# Nanobody mutations against precorrin-3B C(17)-methyltransferase

The target is an archaeal precorrin-3B C(17)-methyltransferase: MGVLLLQSRDNRGRLYIVSTGPGNLLHMTPRALKALGEAECVIGNGFYLDLVMPMLAGKEVIRSSMGREVDRAKKALALAEDRIVAMVSGGDAGIYGMASIVLEVAERSGTAVPVEVVPGITAAVSAASRLGSPLSGDYVTMSLSDLLTPWEEIERRLDLAFQMRVPVVLYNPRSRGRPHNLGAAIGIARRHLPAETPVGVVRNAYREGEERLITTLGEFEDHFAFVDMHSIVFVGGEETRIWRDEGDERGIITPRGYHRKYVY

The starting nanobody binder, numbered sequentially: QVQLQESGGGLVQAGGSLRLSCAASGSISSFILLGWYRQAPGKQRELVAVIVGEFILYADSVKGRFTISRDNAKNTVYLQMDSLRPEDTAVYYCNAAKGSGKTTIYWGQGTQVTVSS

A model of the two together, with the target as the first chain:
Amino acid sequence: MGVLLLQSRDNRGRLYIVSTGPGNLLHMTPRALKALGEAECVIGNGFYLDLVMPMLAGKEVIRSSMGREVDRAKKALALAEDRIVAMVSGGDAGIYGMASIVLEVAERSGTAVPVEVVPGITAAVSAASRLGSPLSGDYVTMSLSDLLTPWEEIERRLDLAFQMRVPVVLYNPRSRGRPHNLGAAIGIARRHLPAETPVGVVRNAYREGEERLITTLGEFEDHFAFVDMHSIVFVGGEETRIWRDEGDERGIITPRGYHRKYVY
Amino acid sequence: QVQLQESGGGLVQAGGSLRLSCAASGSISSFILLGWYRQAPGKQRELVAVIVGEFILYADSVKGRFTISRDNAKNTVYLQMDSLRPEDTAVYYCNAAKGSGKTTIYWGQGTQVTVSS
């Protein structure tokens, strides 16, 4: 009996960047669930790994802390050379998530690892649904985090965004490390928008502890304590209105323009 | 506390069929995930089929041959396995997750399925 030489039949791996959506398996897309189910190894921030924990049985799980995004990207790509790897990213991976840094690292390294970004429900969309239809059409998304973007540049962009008089969505609106950025942003908004402009806030959309607040630009400063790192802030546009019914706030509506053409 | 008990395993010839049952000691209607995993000797436990809400996911290796279903009135999850192959030989585990504040994961003790060539 001679010695049998065995060759590897399939050494190819791949990396999925899997969007988890707002907060549980029921808000993940079927594509995201399939990618997660195929993965042999799952890497991510512990918070988002916990959200998908029921799908992690039998998989290697690598927990990574906030602030380690570059290292996490490098590790995921290295593991994906010979395995199917999933990196979880909250909301939508392409919107203030892990997709761009993973693709930048892949580009710089010259890796041949296939990378697929699997989309999800970003925080603006999930939070908007809890307020009604505050966006509806054209809108601007901004982040108030000055971790990677100088505050002066954020201020310039905010000034331009509020001049457009379309709805503006604010990600990362307030945290212990950045308690003043929200106030600065709202000060800019007040230069371009009237005091009665609707403002909506959703905290923990589709998660335990979900709460919402509907107010106006003129009154919003009294409510800054409501806003935290898990919040999304909506500043209404020119035609955005609060729907009130017998003193109760039903929601926020930004019309599409049907009222200019039709009667209802 | 919910307990899961699998039944229906056994020896079957290739091309044959088996139906696995997983009886829960309590209501399954509120579970976010119900499913089946399997573990062959020397291998890691792998997903076979899961129900997430109303979405059903199958492993590619069993798609078209296996069917997962549930009967909430009987608190039972089923796995119909048709066109069985020797590669399907494994211990099959029932799995459930309940998300009422914290996710709790439940596992059955497993049932052996052996597919002879």
């Amino acid at each position: 009996m001679g010695v049998l030489l065995l060759q590897s039949r399939d050494n190819r791996g791949r990396l999925y960047i899997v969007s988890t959506g707002p907060g549980n398996l029921l808000h993940m897309t079927p594509r995201a669930l399939k990618a997660l189910g195929e993965a042999e190894c799952v890497i991510g921030n512990g918070f988002y790994l916990d959200l998908v924990m029921p799908m992690l049985a039998g998989k290697e799980v690598i927990r990574s802390s906030m602030g380690r995004e570059v290292d996490r990207a490098k590790k995921a790509l290295a593991l994906a050379e010979d395995r199917i790897v999933a990196m979880v990213s909250g909301g939508d991976a392409g919107i203030y998530g892990m997709a761009s840094i993973v693709l930048e690292v892949a580009e710089r390294s010259g890796t041949a690892v296939p990378v697929e970004v699997v989309p999800g429900i970003t925080a603006a969309v999930s939070a908007a649904s809890r307020l009604g239809s505050p966006l509806s059409g054209d809108y601007v998304t901004m982040s108030l985090s000055d971790l990677l973007t100088p505050w002066e540049e954020i201020e310039r962009r905010l000034d331009l965004a509020f001049q457009m008089r379309v709805p503006v969505v604010l990600y990362n609106p307030r945290s212990r490390g950045r308690p003043h950025n929200l106030g600065a942003a709202i000060g800019i908004a007040r230069r371009h928008l009237p005091a009665e402009t609707p403002v909506g806030v959703v905290r923990n959309a589709y998660r335990e502890g979900e709460e919402r607040l509907i107010t106006t630009l003129g009154e919003f400063e009294d409510h800054f304590a409501f806003v935290d790192m898990h919040s999304i802030v909506f500043v209404g546009g020119e035609e955005t209105r609060i729907w009130r019914d017998e003193g109760d706030e039903r929601g926020i509506i930004t019309p599409r323009g049907y009222h200019r053409k039709y009667v209802y | 506390q919910v307990q899961l008990q699998e039944s229906g395993g056994g020896l079957v010839q290739a091309g044959g069929s088996l139906r696995l049952s997983c009886a829960a000691s309590g209501s399954i209607s509120s579970f976010i995930l119900l499913g089946w995993y399997r573990q062959a000797p020397g291998k890691q436990r792998e997903l076979v089929a899961v129900i997430v809400g109303e979405f059903i996911l199958y492993a590619d290796s069993v798609k078209g041959r296996f069917t997962i279903s549930r009967d909430n009135a009987k608190n039972t999850v089923y796995l119909q396995m048709d066109s069985l192959r020797p590669e399907d030989t494994a211990v099959y585990y029932c799995n459930a997750a309940k998300g009422s504040g914290k996710t709790t994961i439940y596992w059955g003790q497993g049932t052996q399925v052996t597919v002879s060539s």

All structures and binding outcomes here are predictions from modeled complexes, not measurements.

## Step 1: p.Ser100Phe and p.Thr103Tyr

What do two aromatic side chains in the binder's CDR3 do?

Together they are predicted to stabilize the complex, and the variant becomes the incumbent, the best design so far. Ser100 had no steady contact, whereas Phe100 rests on target Asn24. Tyr103 keeps threonine's contact with target Pro54 and adds Met53. The rings probably bury more surface, though their shares cannot be separated. Binder framework residue Gln44 also gains hydrogen bonds to the target backbone at Glu40 and Gly58.

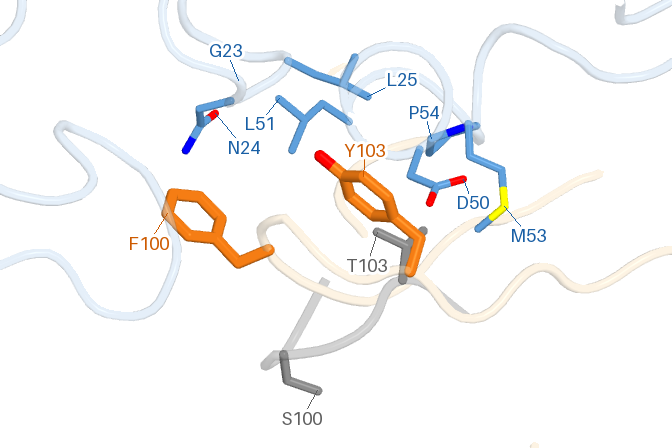
Mutations p.Ser100Phe and p.Thr103Tyr near target Asn24, Met53 and Pro54, with old side chains gray, new ones orange and target residues blue. These views use one predicted model apiece and draw its polar contacts as dashes; the discussion ignores those that don't recur across predictions.

## Step 2: p.Tyr103His

How does histidine compare at binder position 103?

It underperforms badly in silico and is discarded. Tyrosine's packing against target Met53 and Pro54 vanishes, as do binder Gln44's contacts. A smaller, more polar ring appears to suit this hydrophobic patch poorly.

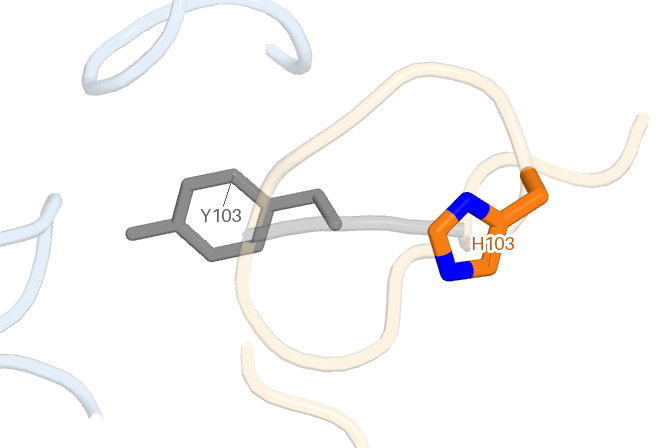
Mutation p.Tyr103His, with the old binder overlaid on the new pose and no target residue near enough to draw.

## Step 3: p.Leu33Arg and p.Phe100Asp

What follows from placing charges in CDR1 and CDR3?

The pair is predicted to destabilize the complex severely, so the incumbent stays. Binder Leu33 lay against target Pro54, and Phe100 against target Asn24. The variant cannot be placed reliably, leaving its contacts unknown. Burying either charge could be costly.

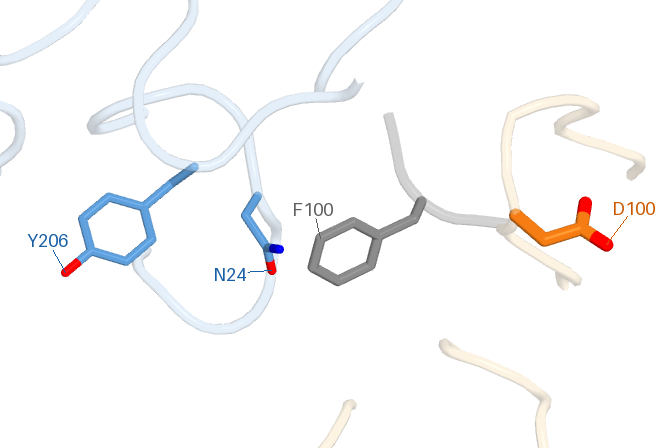
Mutation p.Phe100Asp, overlaid on the earlier design's pose beside target Asn24 and Tyr206.

## Step 4: p.Leu57Tyr

How does tyrosine fare at this CDR2 position?

It ties with the incumbent in silico and is not kept. Leucine touched target Leu33 and Lys34; tyrosine touches Lys34 and Gly37, hydrogen-bonding to the latter's backbone. Binder Gln44 loses its contacts while others form, so gains and losses may cancel.

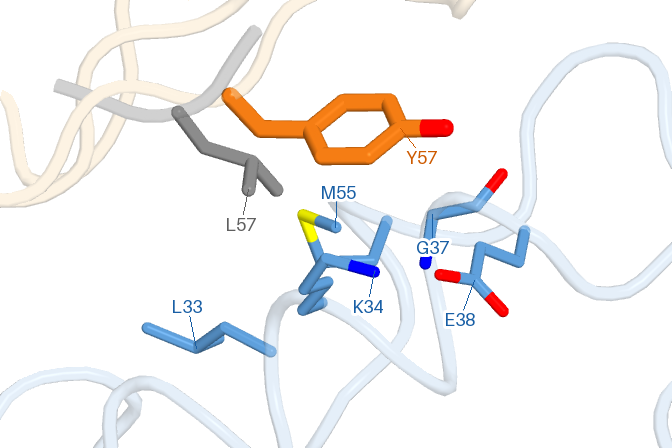
Mutation p.Leu57Tyr beside target Leu33, Lys34 and Gly37.

## Step 5: p.Leu33Phe

What happens when this CDR1 leucine becomes aromatic?

Predicted stability is essentially unchanged, and leucine stays. Phenylalanine retains the contact with target Pro54 and extends to Met55, while binder Tyr37 gains a hydrogen bond to the target's Pro54 backbone. The site seems to accept either hydrophobic residue.

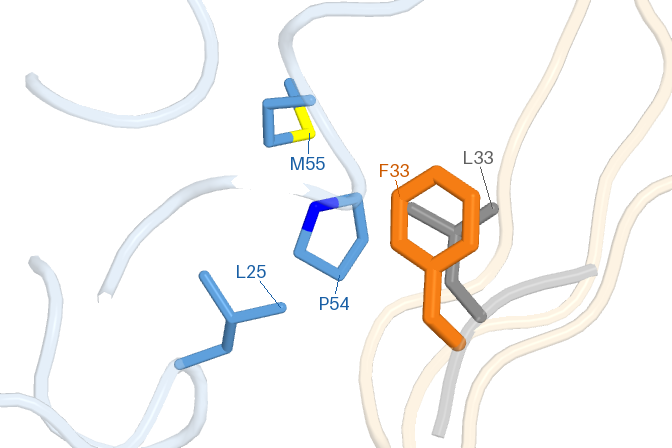
Mutation p.Leu33Phe beside target Pro54 and Met55.

## Step 6: p.Val52Arg and p.Asn95Tyr

What comes of enlarging one residue in CDR2 and another in CDR3?

The variant underperforms in silico and is dropped. Binder Val52 sat against target Leu25; arginine hydrogen-bonds to the Leu25 and Met28 backbones and touches the target's Leu26 and Leu33. Binder Asn95 only grazed target Pro54; tyrosine bonds to its backbone and packs against it and Ala57. These added contacts do not explain the decline, although a charge among leucines may be unfavorable.

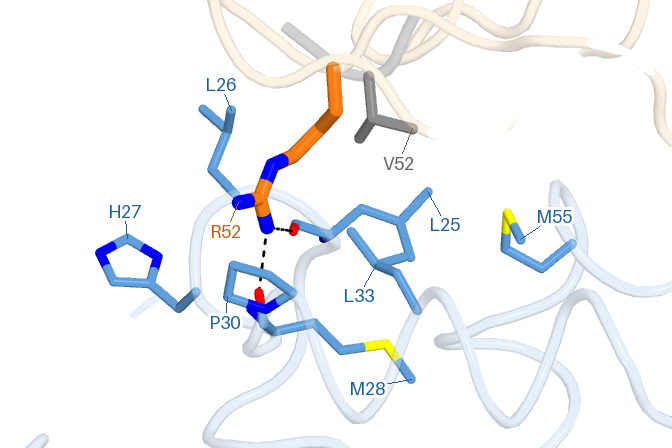
Mutation p.Val52Arg near target Leu25, Leu26, Met28 and Leu33.

## Step 7: p.Ala97Met and p.Phe100Ser

What if one CDR3 side chain grows while another shrinks?

This is predicted to destabilize the complex sharply, and neither mutation is kept. Met97 adds target Leu25 to alanine's contact with Pro54, but Ser100 only brushes target Asn24 and Glu208. Losing phenylalanine's packing on Asn24, crowding by methionine, or both could be responsible.

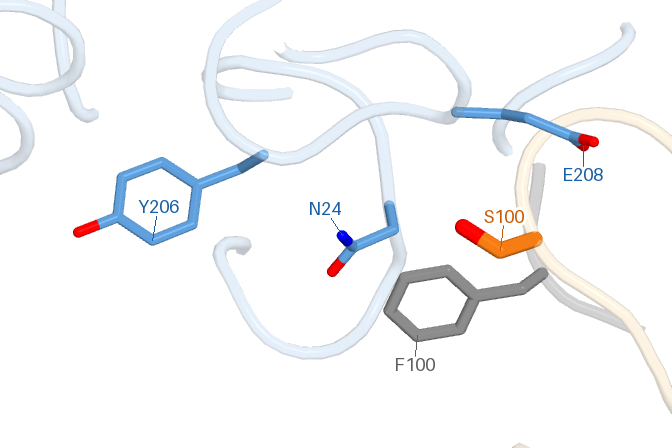
Mutation p.Phe100Ser near target Asn24, Tyr206 and Glu208.

## Step 8: p.Lys102Pro and p.Tyr103Gly

How does CDR3 respond to proline followed by glycine?

The variant underperforms by a wide margin in silico, leaving the incumbent in place. Lys102 hardly reached target Glu208, and proline now meets target Met53. Gly103, however, gives up tyrosine's packing on Met53 and Pro54. That loss fits step 2, though altered loop geometry may contribute.

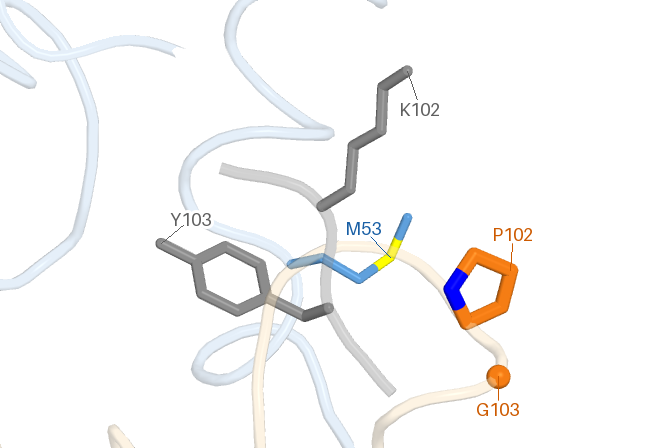
Mutations p.Lys102Pro and p.Tyr103Gly near target Met53, with the old binder overlaid on the new pose.

## Step 9: p.Phe100His and p.Tyr103Ser

What is the effect of smaller, more polar residues at both CDR3 positions?

They are predicted to destabilize the complex and are set aside. His100 still lies against target Asn24 and adds a hydrogen bond, but Ser103 merely skims target Met53 and Pro54. The new bond apparently cannot make up for lost hydrophobic packing.

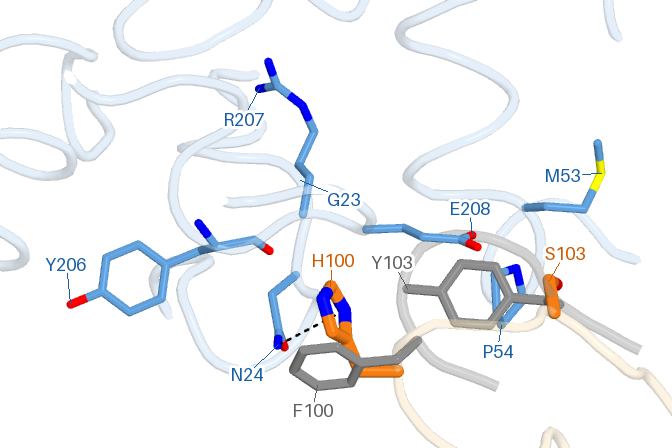
Mutations p.Phe100His and p.Tyr103Ser near target Asn24, Met53 and Pro54.

## Step 10: p.Lys102Arg

Does the choice of positive residue matter here in CDR3?

The two perform about equally in silico, so lysine remains. Arginine turns a glancing contact with target Glu208 into a salt bridge. Such pairs may contribute little when water competes for both charges.

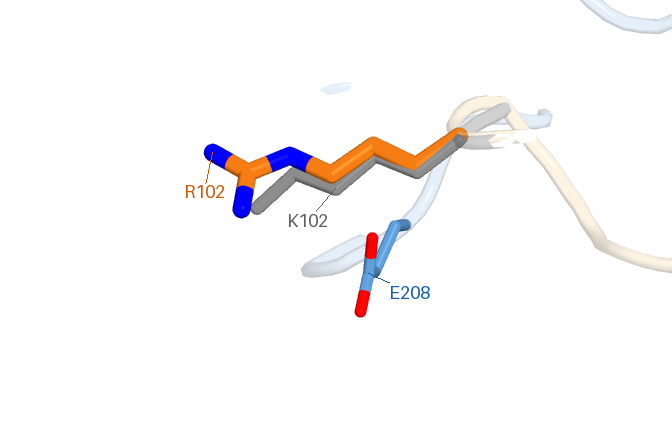
Mutation p.Lys102Arg beside target Glu208.

## Step 11: p.Phe100Asn and p.Ile105Lys

How do an amide and an amine compare with two hydrophobic CDR3 residues?

They underperform in silico, and the incumbent holds. Asn100 replaces packing on target Asn24 with a hydrogen bond. Lys105 keeps isoleucine's contact with target Met53 but loses Pro54. Either loss of nonpolar contact could account for the result.

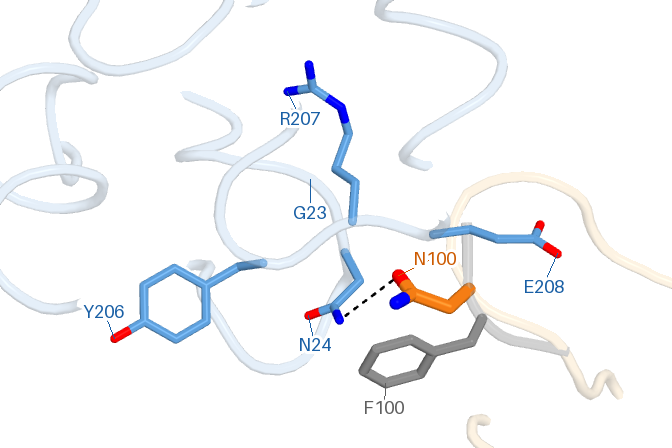
Mutation p.Phe100Asn near target Asn24, Tyr206 and Arg207.

## Step 12: p.Leu57Ala and p.Tyr103Lys

What results from alanine in CDR2 and lysine in CDR3?

The combination is predicted to destabilize the complex greatly and is rejected. Binder Leu57 had packed against target Leu33 and Lys34, and Tyr103 against target Met53 and Pro54. No trustworthy pose emerges, so lost packing at either site is only a plausible explanation.

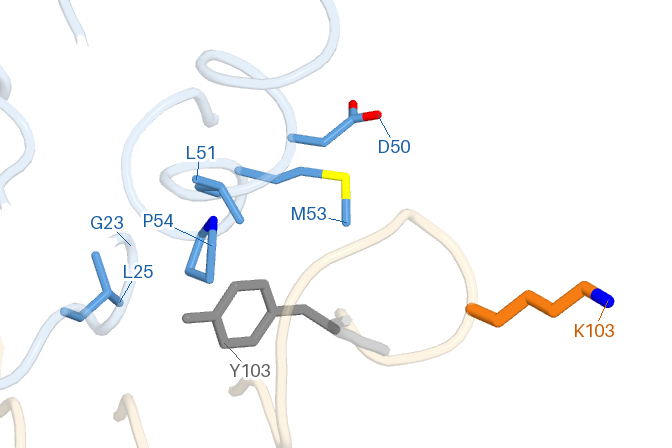
Mutation p.Tyr103Lys, overlaid on the earlier design's pose near target Leu51, Met53 and Pro54.

## Step 13: p.Ile32Leu and p.Phe100Arg

What do leucine in CDR1 and arginine in CDR3 bring?

In silico the pair underperforms, and it is not carried forward. Like isoleucine, binder Leu32 nestles against target Leu25 and Leu26. Arg100 trades phenylalanine's packing on target Asn24 for faint contacts with it, Tyr206, Arg207, Glu208 and Glu210, making arginine the likelier cause.

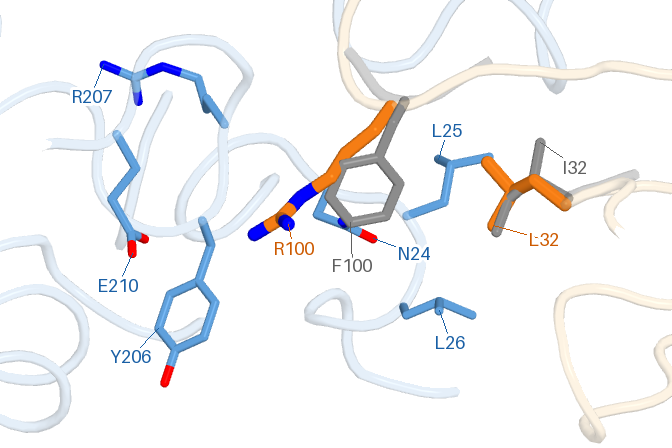
Mutations p.Ile32Leu and p.Phe100Arg near target Asn24, Leu25, Leu26 and Tyr206.

## Step 14: p.Asn95Tyr

How does this CDR3 mutation behave alone?

It is predicted to stabilize the complex, giving a new incumbent. Where asparagine scarcely met target Pro54, tyrosine hydrogen-bonds to its backbone and packs against Pro54 and Ala57, probably filling a gap. Binder Gln44's contacts disappear, suggesting they are dispensable. The result also implicates p.Val52Arg in the decline at step 6.

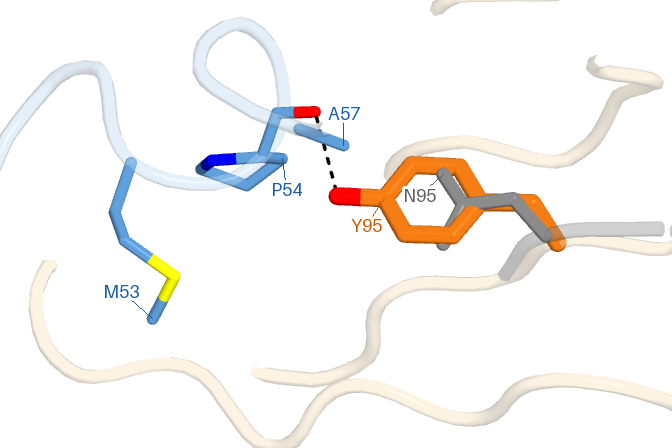
Mutation p.Asn95Tyr beside target Pro54 and Ala57.

## Step 15: p.Gly101Glu and p.Lys102Pro

What happens with neighboring glutamate and proline in CDR3?

The variant outperforms the incumbent in silico and replaces it. Gly101 only grazed target Asp50 and Leu51. Glutamate packs against target Arg207 and Glu208, forming a salt bridge with the former and a hydrogen bond to the latter's backbone. Pro102 loses lysine's faint contact with Glu208 and makes no steady one, but may stiffen the loop. Binder Phe100 also gains target Gly23. Neither mutation is tested alone, so the credit belongs to the pair.

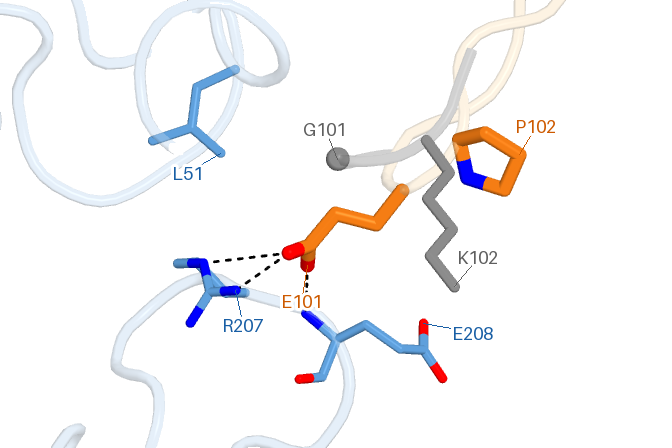
Mutations p.Gly101Glu and p.Lys102Pro near target Leu51, Arg207 and Glu208.

## Step 16: p.Phe100Ser

What does restoring the original serine do in this CDR3?

The reversion is predicted to destabilize the complex, so phenylalanine stays. Its ring covered target Gly23, Asn24, Leu51 and Arg207, whereas serine just brushes Glu208. Binder Glu101 stops packing on Arg207 and approaches the like-charged target Asp50. Phe100 therefore seems both to bury surface and to position its neighbor.

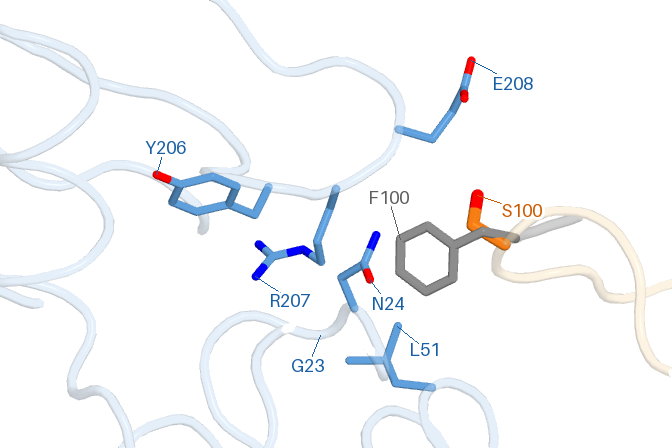
Mutation p.Phe100Ser near target Gly23, Asn24, Leu51 and Arg207.

## The final design

The best design, from step 15, far outperforms the start in silico and has a confidently modeled interface. It carries p.Asn95Tyr, p.Ser100Phe, p.Gly101Glu, p.Lys102Pro and p.Thr103Tyr.

Its sequence is: QVQLQESGGGLVQAGGSLRLSCAASGSISSFILLGWYRQAPGKQRELVAVIVGEFILYADSVKGRFTISRDNAKNTVYLQMDSLRPEDTAVYYCYAAKGFEPYTIYWGQGTQVTVSS

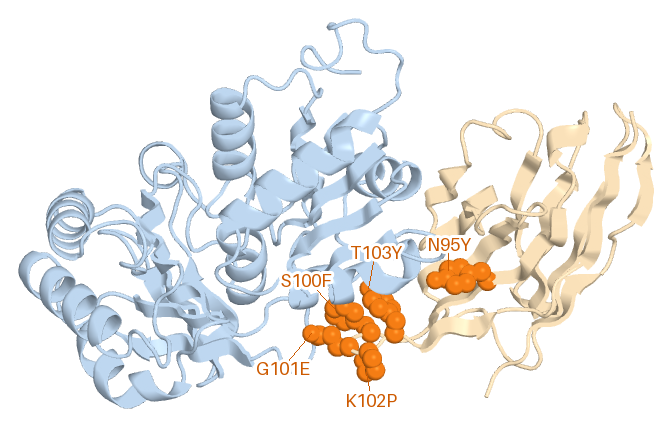
The whole final complex, with the target pale blue, the binder pale orange and side chains that differ from the start as orange spheres.

## What this target wants

The predictions favor large aromatic side chains in the binder's CDR3. Tyr103 covers target Asn24, Leu51, Met53 and Pro54 and hydrogen-bonds to the Leu25 and Leu51 backbones. Tyr95 engages target Pro54 and Ala57, and Phe100 spans Gly23, Asn24, Leu51 and Arg207. Glu101, paired with Pro102, is favored opposite target Arg207.

Around this core, hydrophobic binder residues persist: Ile32 and Val52 by target Leu25, Phe55 by Pro30, Leu33, Ala97 and Ile105 by Pro54, and Tyr37 and Trp107 by Ala57. Binder Leu57 and Asp60 meet target Lys34, the latter through a salt bridge. Binder position 33 tolerates phenylalanine, and 57 tolerates tyrosine.

The predictions argue against small or charged residues or histidine at binder positions 100 and 103, and against arginine at 52, though much of that evidence comes from paired mutations. An extra hydrogen bond or salt bridge does not by itself ensure a more stable modeled complex.